# Editing a nanobody against a YwqK family antitoxin

The starting design is a 118-residue nanobody whose three binding loops, the CDRs, lie across strands and loops of a YwqK family antitoxin from Rhodospirillales. All structures and outcomes here are computed predictions, with no laboratory measurement behind them.

Target: MGLFEWIVLGQIMLLLYASNHITKQLGFIFEKLNEQTPIISIEDLVEREGLKYVKFTDIPLTGPAEGKDEDGFFVKRNYKDGKLNGVYEYYDNKGQLDSKRTYRNGELV

Starting design: QVQLVESGGGLVQPGGSLRLSCAASGFTDGIIVTNWYRQVPGQGLEWVTSIFRRGSTSYADSVKGRFTVSRDNPKSTVSLQMNSLKPEDTGVYYCMAITFLSPGRKHWGQGTQVTVSS

This is the structural model for those sequences.
Amino acid sequence: MGLFEWIVLGQIMLLLYASNHITKQLGFIFEKLNEQTPIISIEDLVEREGLKYVKFTDIPLTGPAEGKDEDGFFVKRNYKDGKLNGVYEYYDNKGQLDSKRTYRNGELV
Amino acid sequence: QVQLVESGGGLVQPGGSLRLSCAASGFTDGIIVTNWYRQVPGQGLEWVTSIFRRGSTSYADSVKGRFTVSRDNPKSTVSLQMNSLKPEDTGVYYCMAITFLSPGRKHWGQGTQVTVSS
Repeated sequence: MGLFEWIVLGQIMLLLYASNHITKQLGFIFEKLNEQTPIISIEDLVEREGLKYVKFTDIPLTGPAEGKDEDGFFVKRNYKDGKLNGVYEYYDNKGQLDSKRTYRNGELV
Repeated sequence: QVQLVESGGGLVQPGGSLRLSCAASGFTDGIIVTNWYRQVPGQGLEWVTSIFRRGSTSYADSVKGRFTVSRDNPKSTVSLQMNSLKPEDTGVYYCMAITFLSPGRKHWGQGTQVTVSS
């Protein structure tokens, strides 16, 4: 194998290493962006015709939301298509989980 | 559905004591938190105290050390022991509960009058 082939092989190996490193960095950045995605706040929810929406949007909420409810109590709620679906957690005045229940299609299970 | 009925109000001299009760009926197993509010005539509602399902409590600064909230789970009753009463404690006392049956829906009692006066 001549000198030219060794140089080309070395450049290919550097490109593969750089590509793998960039892919790992992109994966890390993607995880950081997901971790930094704003959590939907209860205070930003509005109800229209029995369904929950993020204010100023027209698509019913699917996903988690948390924050203080109307009475100032911290809650974590899960929605699917604007209805409670999944675990609903209520927290006490010390920030500890007080109680939880499960909903399906807006109804207590 | 949950229904709340307050009792135990009355006229008492300054420095005296009263014990209010809030009796719940219906689907009481779904109650998350029970609150006491009071209303001074001509003004809005003032939060007084809360008791959560697991027994954690909190109090407004104006009543700390004088009022004690407690729960008798078998009877579905929340009590408010009011000691060292002052004229400024005068008002209509309401209990309010929040339940898992309709999250965000408030269930109010009719209120009981407490008057602290010589």

Numbering is sequential along each chain. CDR1 touches target Phe73, Tyr90 and Arg101, while CDR2 meets target Asp92, Asn93 and Asp98. CDR3 reaches from target Glu70 and Asp71 to a patch around target Tyr88, Tyr103 and Leu108. Every edit changes the binder and is judged against the best design so far.

## Trial 1

Binder Arg54, in CDR2, rests against target Asp98 and hydrogen-bonds to it through its backbone. Is p.Arg54Ser likely to hurt the interaction?

Yes, it likely does, and no reliable pose emerges. Serine may be too short to replace arginine's packing.

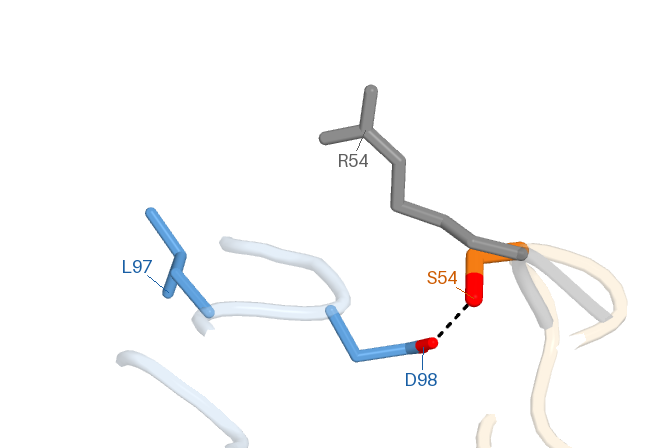
p.Arg54Ser near target Leu97 and Asp98, with the old side chain gray, the new one orange and target residues blue. Only one of the repeated predictions is pictured each time, with dashes for its possible hydrogen bonds; the discussion ignores those that don't recur across predictions.

## Trial 2

Binder Ile98, in CDR3, touches target Asp71 and Phe73. Is p.Ile98Leu predicted to bind more strongly?

Yes, the prediction is stronger, and the edit is kept. Leucine touches the same residues, so its different branching may simply fit better.

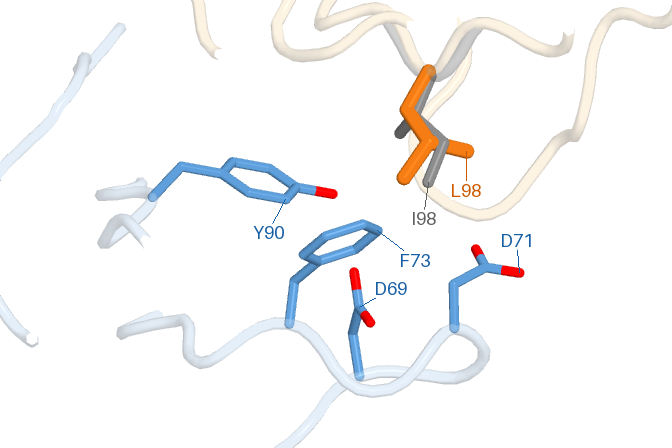
p.Ile98Leu beside target Asp71 and Phe73.

## Trial 3

Binder Leu98 now lies against target Asp71 and Phe73. Would p.Leu98Phe likely compromise the binder's hold?

Yes, probably severely. The binder cannot be placed with confidence, suggesting that a rigid ring is too bulky here.

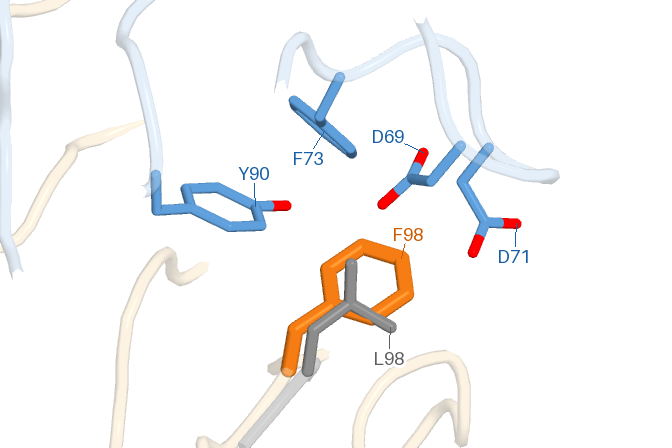
p.Leu98Phe beside target Asp71 and Phe73.

## Trial 4

Binder Lys106, in CDR3, forms a salt bridge with target Asp71. Is p.Lys106Arg expected to harm the interaction?

No, it should help, and it carries forward. The bridge persists, and arginine's broad guanidinium group may meet the carboxylate more favorably.

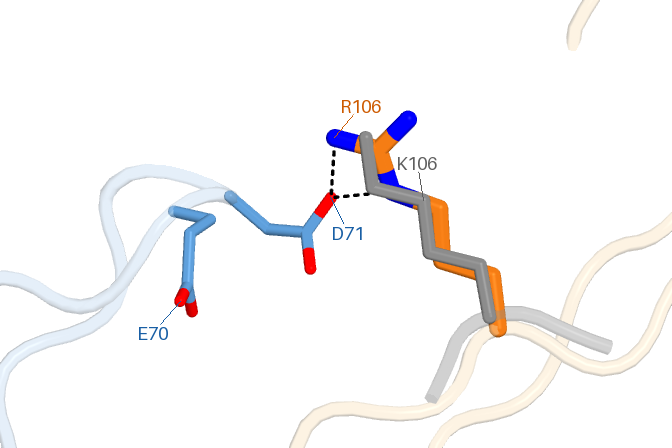
p.Lys106Arg near target Glu70 and Asp71.

## Trial 5

Binder Phe100, in CDR3, nestles among target Tyr90, Ser99, Lys100, Arg101, Tyr103 and Leu108. Does p.Phe100Tyr make a stronger predicted binder?

No, a far weaker one is predicted, without a dependable pose. The contacts cannot explain why one added hydroxyl costs so much in this design.

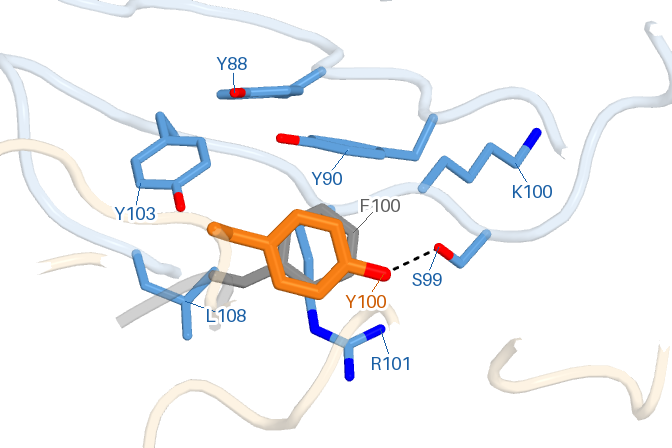
p.Phe100Tyr amid target Tyr90, Ser99, Arg101 and Tyr103.

## Trial 6

Binder Arg53, in CDR2, makes a backbone hydrogen bond to target Asp98. Would p.Arg53Glu likely loosen the hold?

Yes, probably by a lot. Glutamate gains a salt bridge to target Arg101 but sits near the like-charged target Asp98, and binder Ser56 and Thr57 lose their hydrogen bonds to target Asn93. Repulsion and a disturbed loop may outweigh the new bridge.

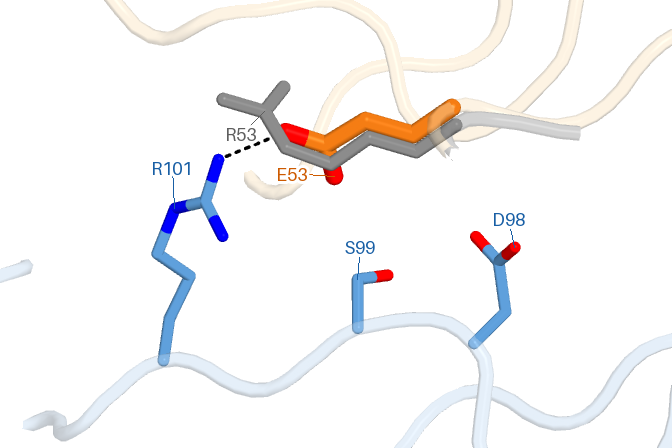
p.Arg53Glu near target Asp98, Ser99 and Arg101.

## Trial 7

Binder Arg54 still leans on target Asp98. With binder Leu98 and Arg106 in place, is p.Arg54Ser likely to hurt?

Yes, it likely hurts again. Serine hydrogen-bonds to target Asp98 but loses the packing, which may matter more. Target Asn93 also trades its bonds to binder Ser56 and Thr57 for one to Ser58.

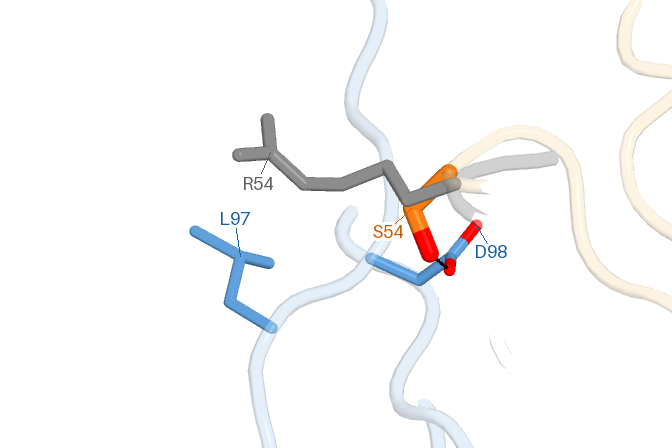
p.Arg54Ser beside target Leu97 and Asp98.

## Trial 8

In CDR3, binder Leu101 only grazes target Leu108, and binder Arg105 has no lasting target contact. Is p.Leu101Asp + p.Arg105Lys predicted to bind more strongly?

Yes, stronger binding is predicted, and both edits stay. Neither position gains contacts, but binder Phe100 now reaches target Tyr88, while binder Phe27 and Pro103 leave target Leu108 and Tyr103, respectively. The loop may settle differently, though neither edit can be credited alone.

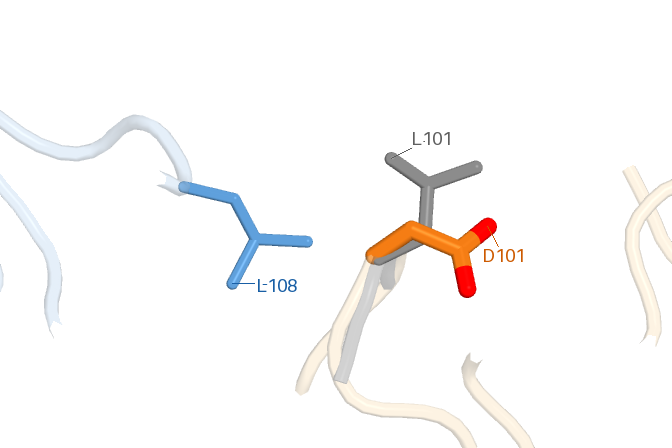
p.Leu101Asp near target Leu108.

## Trial 9

Binder Asp101 just brushes target Leu108. Would p.Asp101Phe likely compromise the hold?

Yes, probably badly. The ring settles against target Leu108, but binder Phe100 loses target Tyr88. The new contact may pull CDR3 out of a better arrangement.

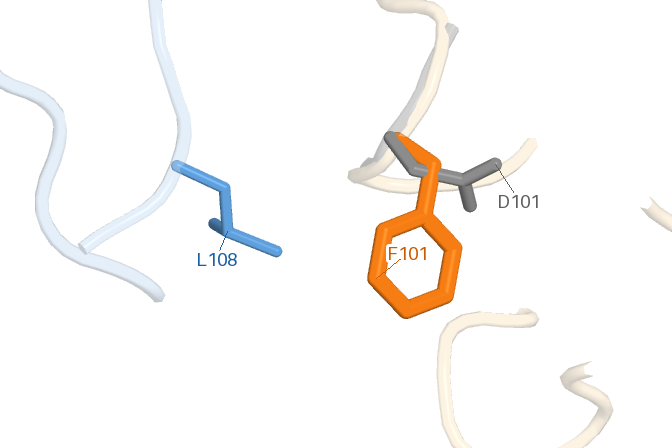
p.Asp101Phe beside target Leu108.

## Trial 10

Binder Phe100 fills the patch lined by target Tyr88, Tyr90, Arg101 and Tyr103. Is p.Phe100Ser expected to damage the interaction?

Yes, heavy damage is expected, and the pose becomes uncertain. Serine presumably leaves the ring's space empty.

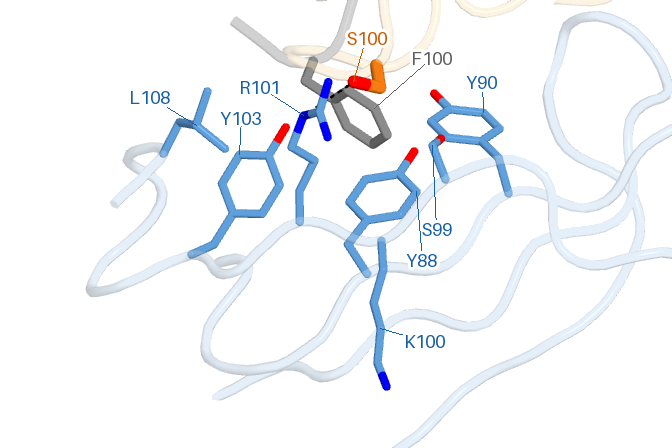
p.Phe100Ser amid target Tyr88, Tyr90 and Tyr103.

## Trial 11

Binder Arg54 has both packing and a backbone bond with target Asp98. Is p.Arg54Met a stronger predicted binder?

No, it should bind about as well, and arginine stays. Methionine keeps both contacts, suggesting that length matters more here than charge.

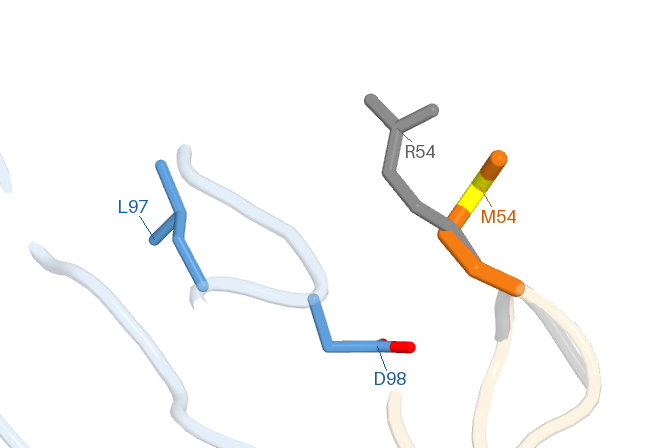
p.Arg54Met beside target Leu97 and Asp98.

## Trial 12

Binder Phe100, now accompanied by Asp101 and Lys105, touches target Tyr88 along with its earlier partners. Would p.Phe100Tyr likely compromise the hold?

Unlikely; the hold would probably tighten, and the edit is adopted. Tyrosine keeps the ring's contacts and adds hydrogen bonds to target Ser99 and the backbone of target Ser99 and Lys100. Binder Phe52 also gains target Tyr91. Only trial 8's edits separate this variant from trial 5's, so they may position the ring to use its hydroxyl.

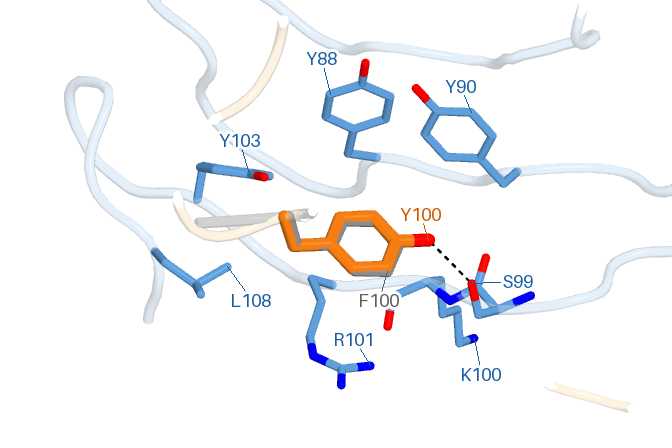
p.Phe100Tyr amid target Tyr88, Ser99, Lys100 and Tyr103.

## Trial 13

Binder Asp29, in CDR1, forms a salt bridge with target Arg101, and binder Tyr100 occupies the aromatic patch. Is p.Asp29Asn + p.Tyr100Asn likely to hurt?

Yes, likely a great deal, and no trustworthy pose remains. A charge and a ring disappear together, so the blame cannot be divided.

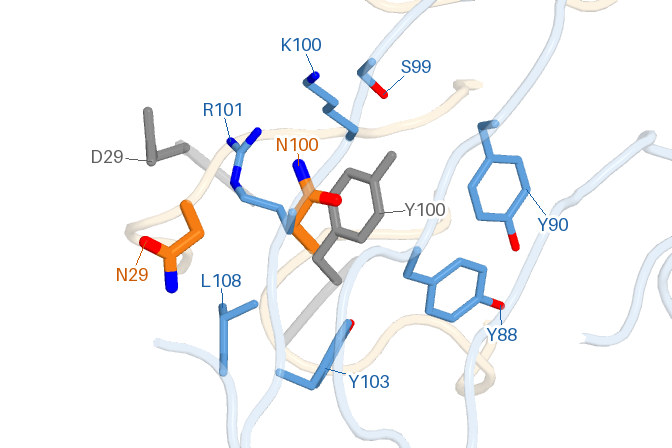
p.Asp29Asn + p.Tyr100Asn laid onto the earlier design's pose, near target Tyr88, Arg101 and Tyr103.

## Trial 14

Binder Val33, in CDR1, touches target Phe73. Is p.Val33Phe predicted to bind more strongly?

No, far more weakly, by prediction. The ring additionally reaches target Asp71 and Tyr90, but binder Leu98 loses both its partners and binder Tyr100 loses its bond to target Lys100. The added bulk seems to crowd out useful neighbors.

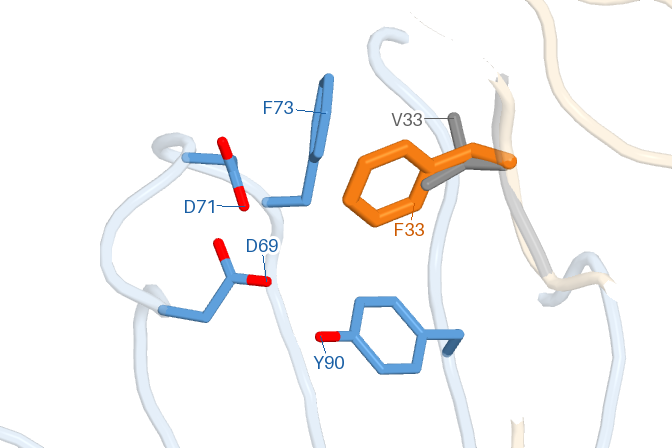
p.Val33Phe near target Asp71, Phe73 and Tyr90.

## Trial 15

Binder Ile32, in CDR1, rests on target Tyr90, while binder Asp101 skims target Leu108. Would p.Ile32Thr + p.Asp101Trp likely weaken the hold?

Yes, probably sharply, with the binder's placement left in doubt. Threonine offers less nonpolar surface and tryptophan may repeat the trouble of trial 9, but neither is tested alone.

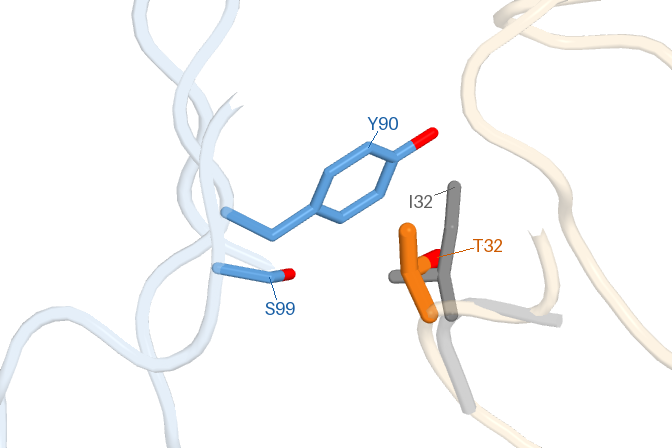
p.Ile32Thr near target Tyr90 and Ser99.

## Trial 16

In CDR2, binder Phe52 contacts target Phe73, Tyr91, Asp92 and Asp98, and the backbone of binder Arg53 bonds to target Asp98. Is p.Phe52Leu + p.Arg53Leu expected to hurt?

Yes, a large loss is expected. Binder Leu53 keeps its bond and touches target Ser99, but binder Leu52 misses target Tyr91, and binder Ser56 and Ser58 let go of target Asn93. Either edit could be unsettling CDR2.

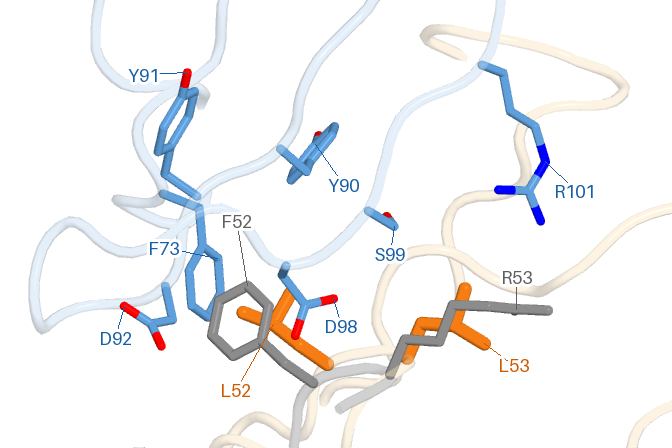
p.Phe52Leu + p.Arg53Leu near target Phe73, Tyr91, Asp98 and Ser99.

## Trial 17

The backbone of binder Thr57, in CDR2, hydrogen-bonds to target Asn93, and binder Pro103, in CDR3, touches target Leu84. Is p.Thr57Ser + p.Pro103Tyr a stronger predicted binder?

No, it is predicted to be far weaker, with no convincing pose. Losing proline's rigidity could reshape CDR3, though the serine may contribute too.

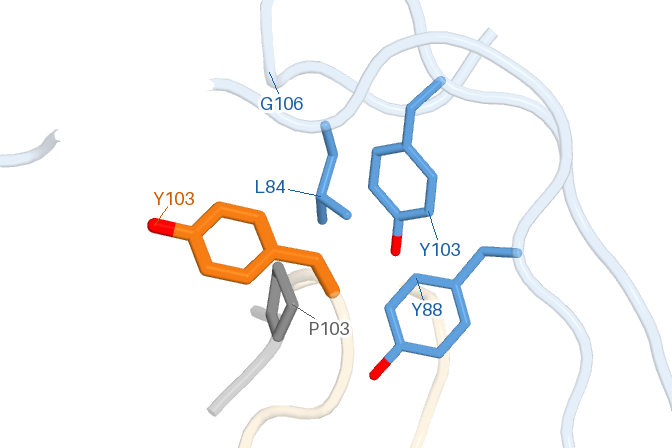
p.Pro103Tyr near target Leu84, Tyr88 and Tyr103.

## The final design and what the target wants

The best design comes from trial 12 and carries p.Ile98Leu + p.Phe100Tyr + p.Leu101Asp + p.Arg105Lys + p.Lys106Arg, all in CDR3. Its modelled interface is confident, and it is predicted to bind far better than the starting design.

Final design: QVQLVESGGGLVQPGGSLRLSCAASGFTDGIIVTNWYRQVPGQGLEWVTSIFRRGSTSYADSVKGRFTVSRDNPKSTVSLQMNSLKPEDTGVYYCMALTYDSPGKRHWGQGTQVTVSS

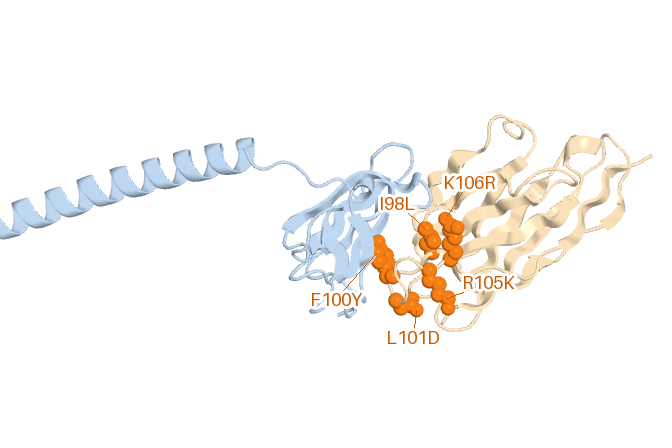
The final complex, with the target pale blue, the binder pale orange and the changed side chains as orange spheres.

The predictions favor an aromatic ring at binder position 100, filling the patch around target Tyr88, Tyr90 and Tyr103. Tyrosine does best, but only once binder Asp101 and Lys105 are present. They also favor leucine at binder position 98 against target Phe73, arginine at binder position 106 opposite target Asp71, and a long side chain at binder position 54 against target Asp98.

Binder Asp29, Ile32, Phe52, Thr57 and Pro103 also support the modelled interface and look worth keeping, although they are only ever changed in paired edits.

The predictions argue against phenylalanine at binder positions 33, 98 and 101, serine at 54 and 100, and glutamate at 53. A new contact appears to be a poor bargain when it disturbs the ring at binder position 100 or CDR2's hydrogen bonds to target Asn93.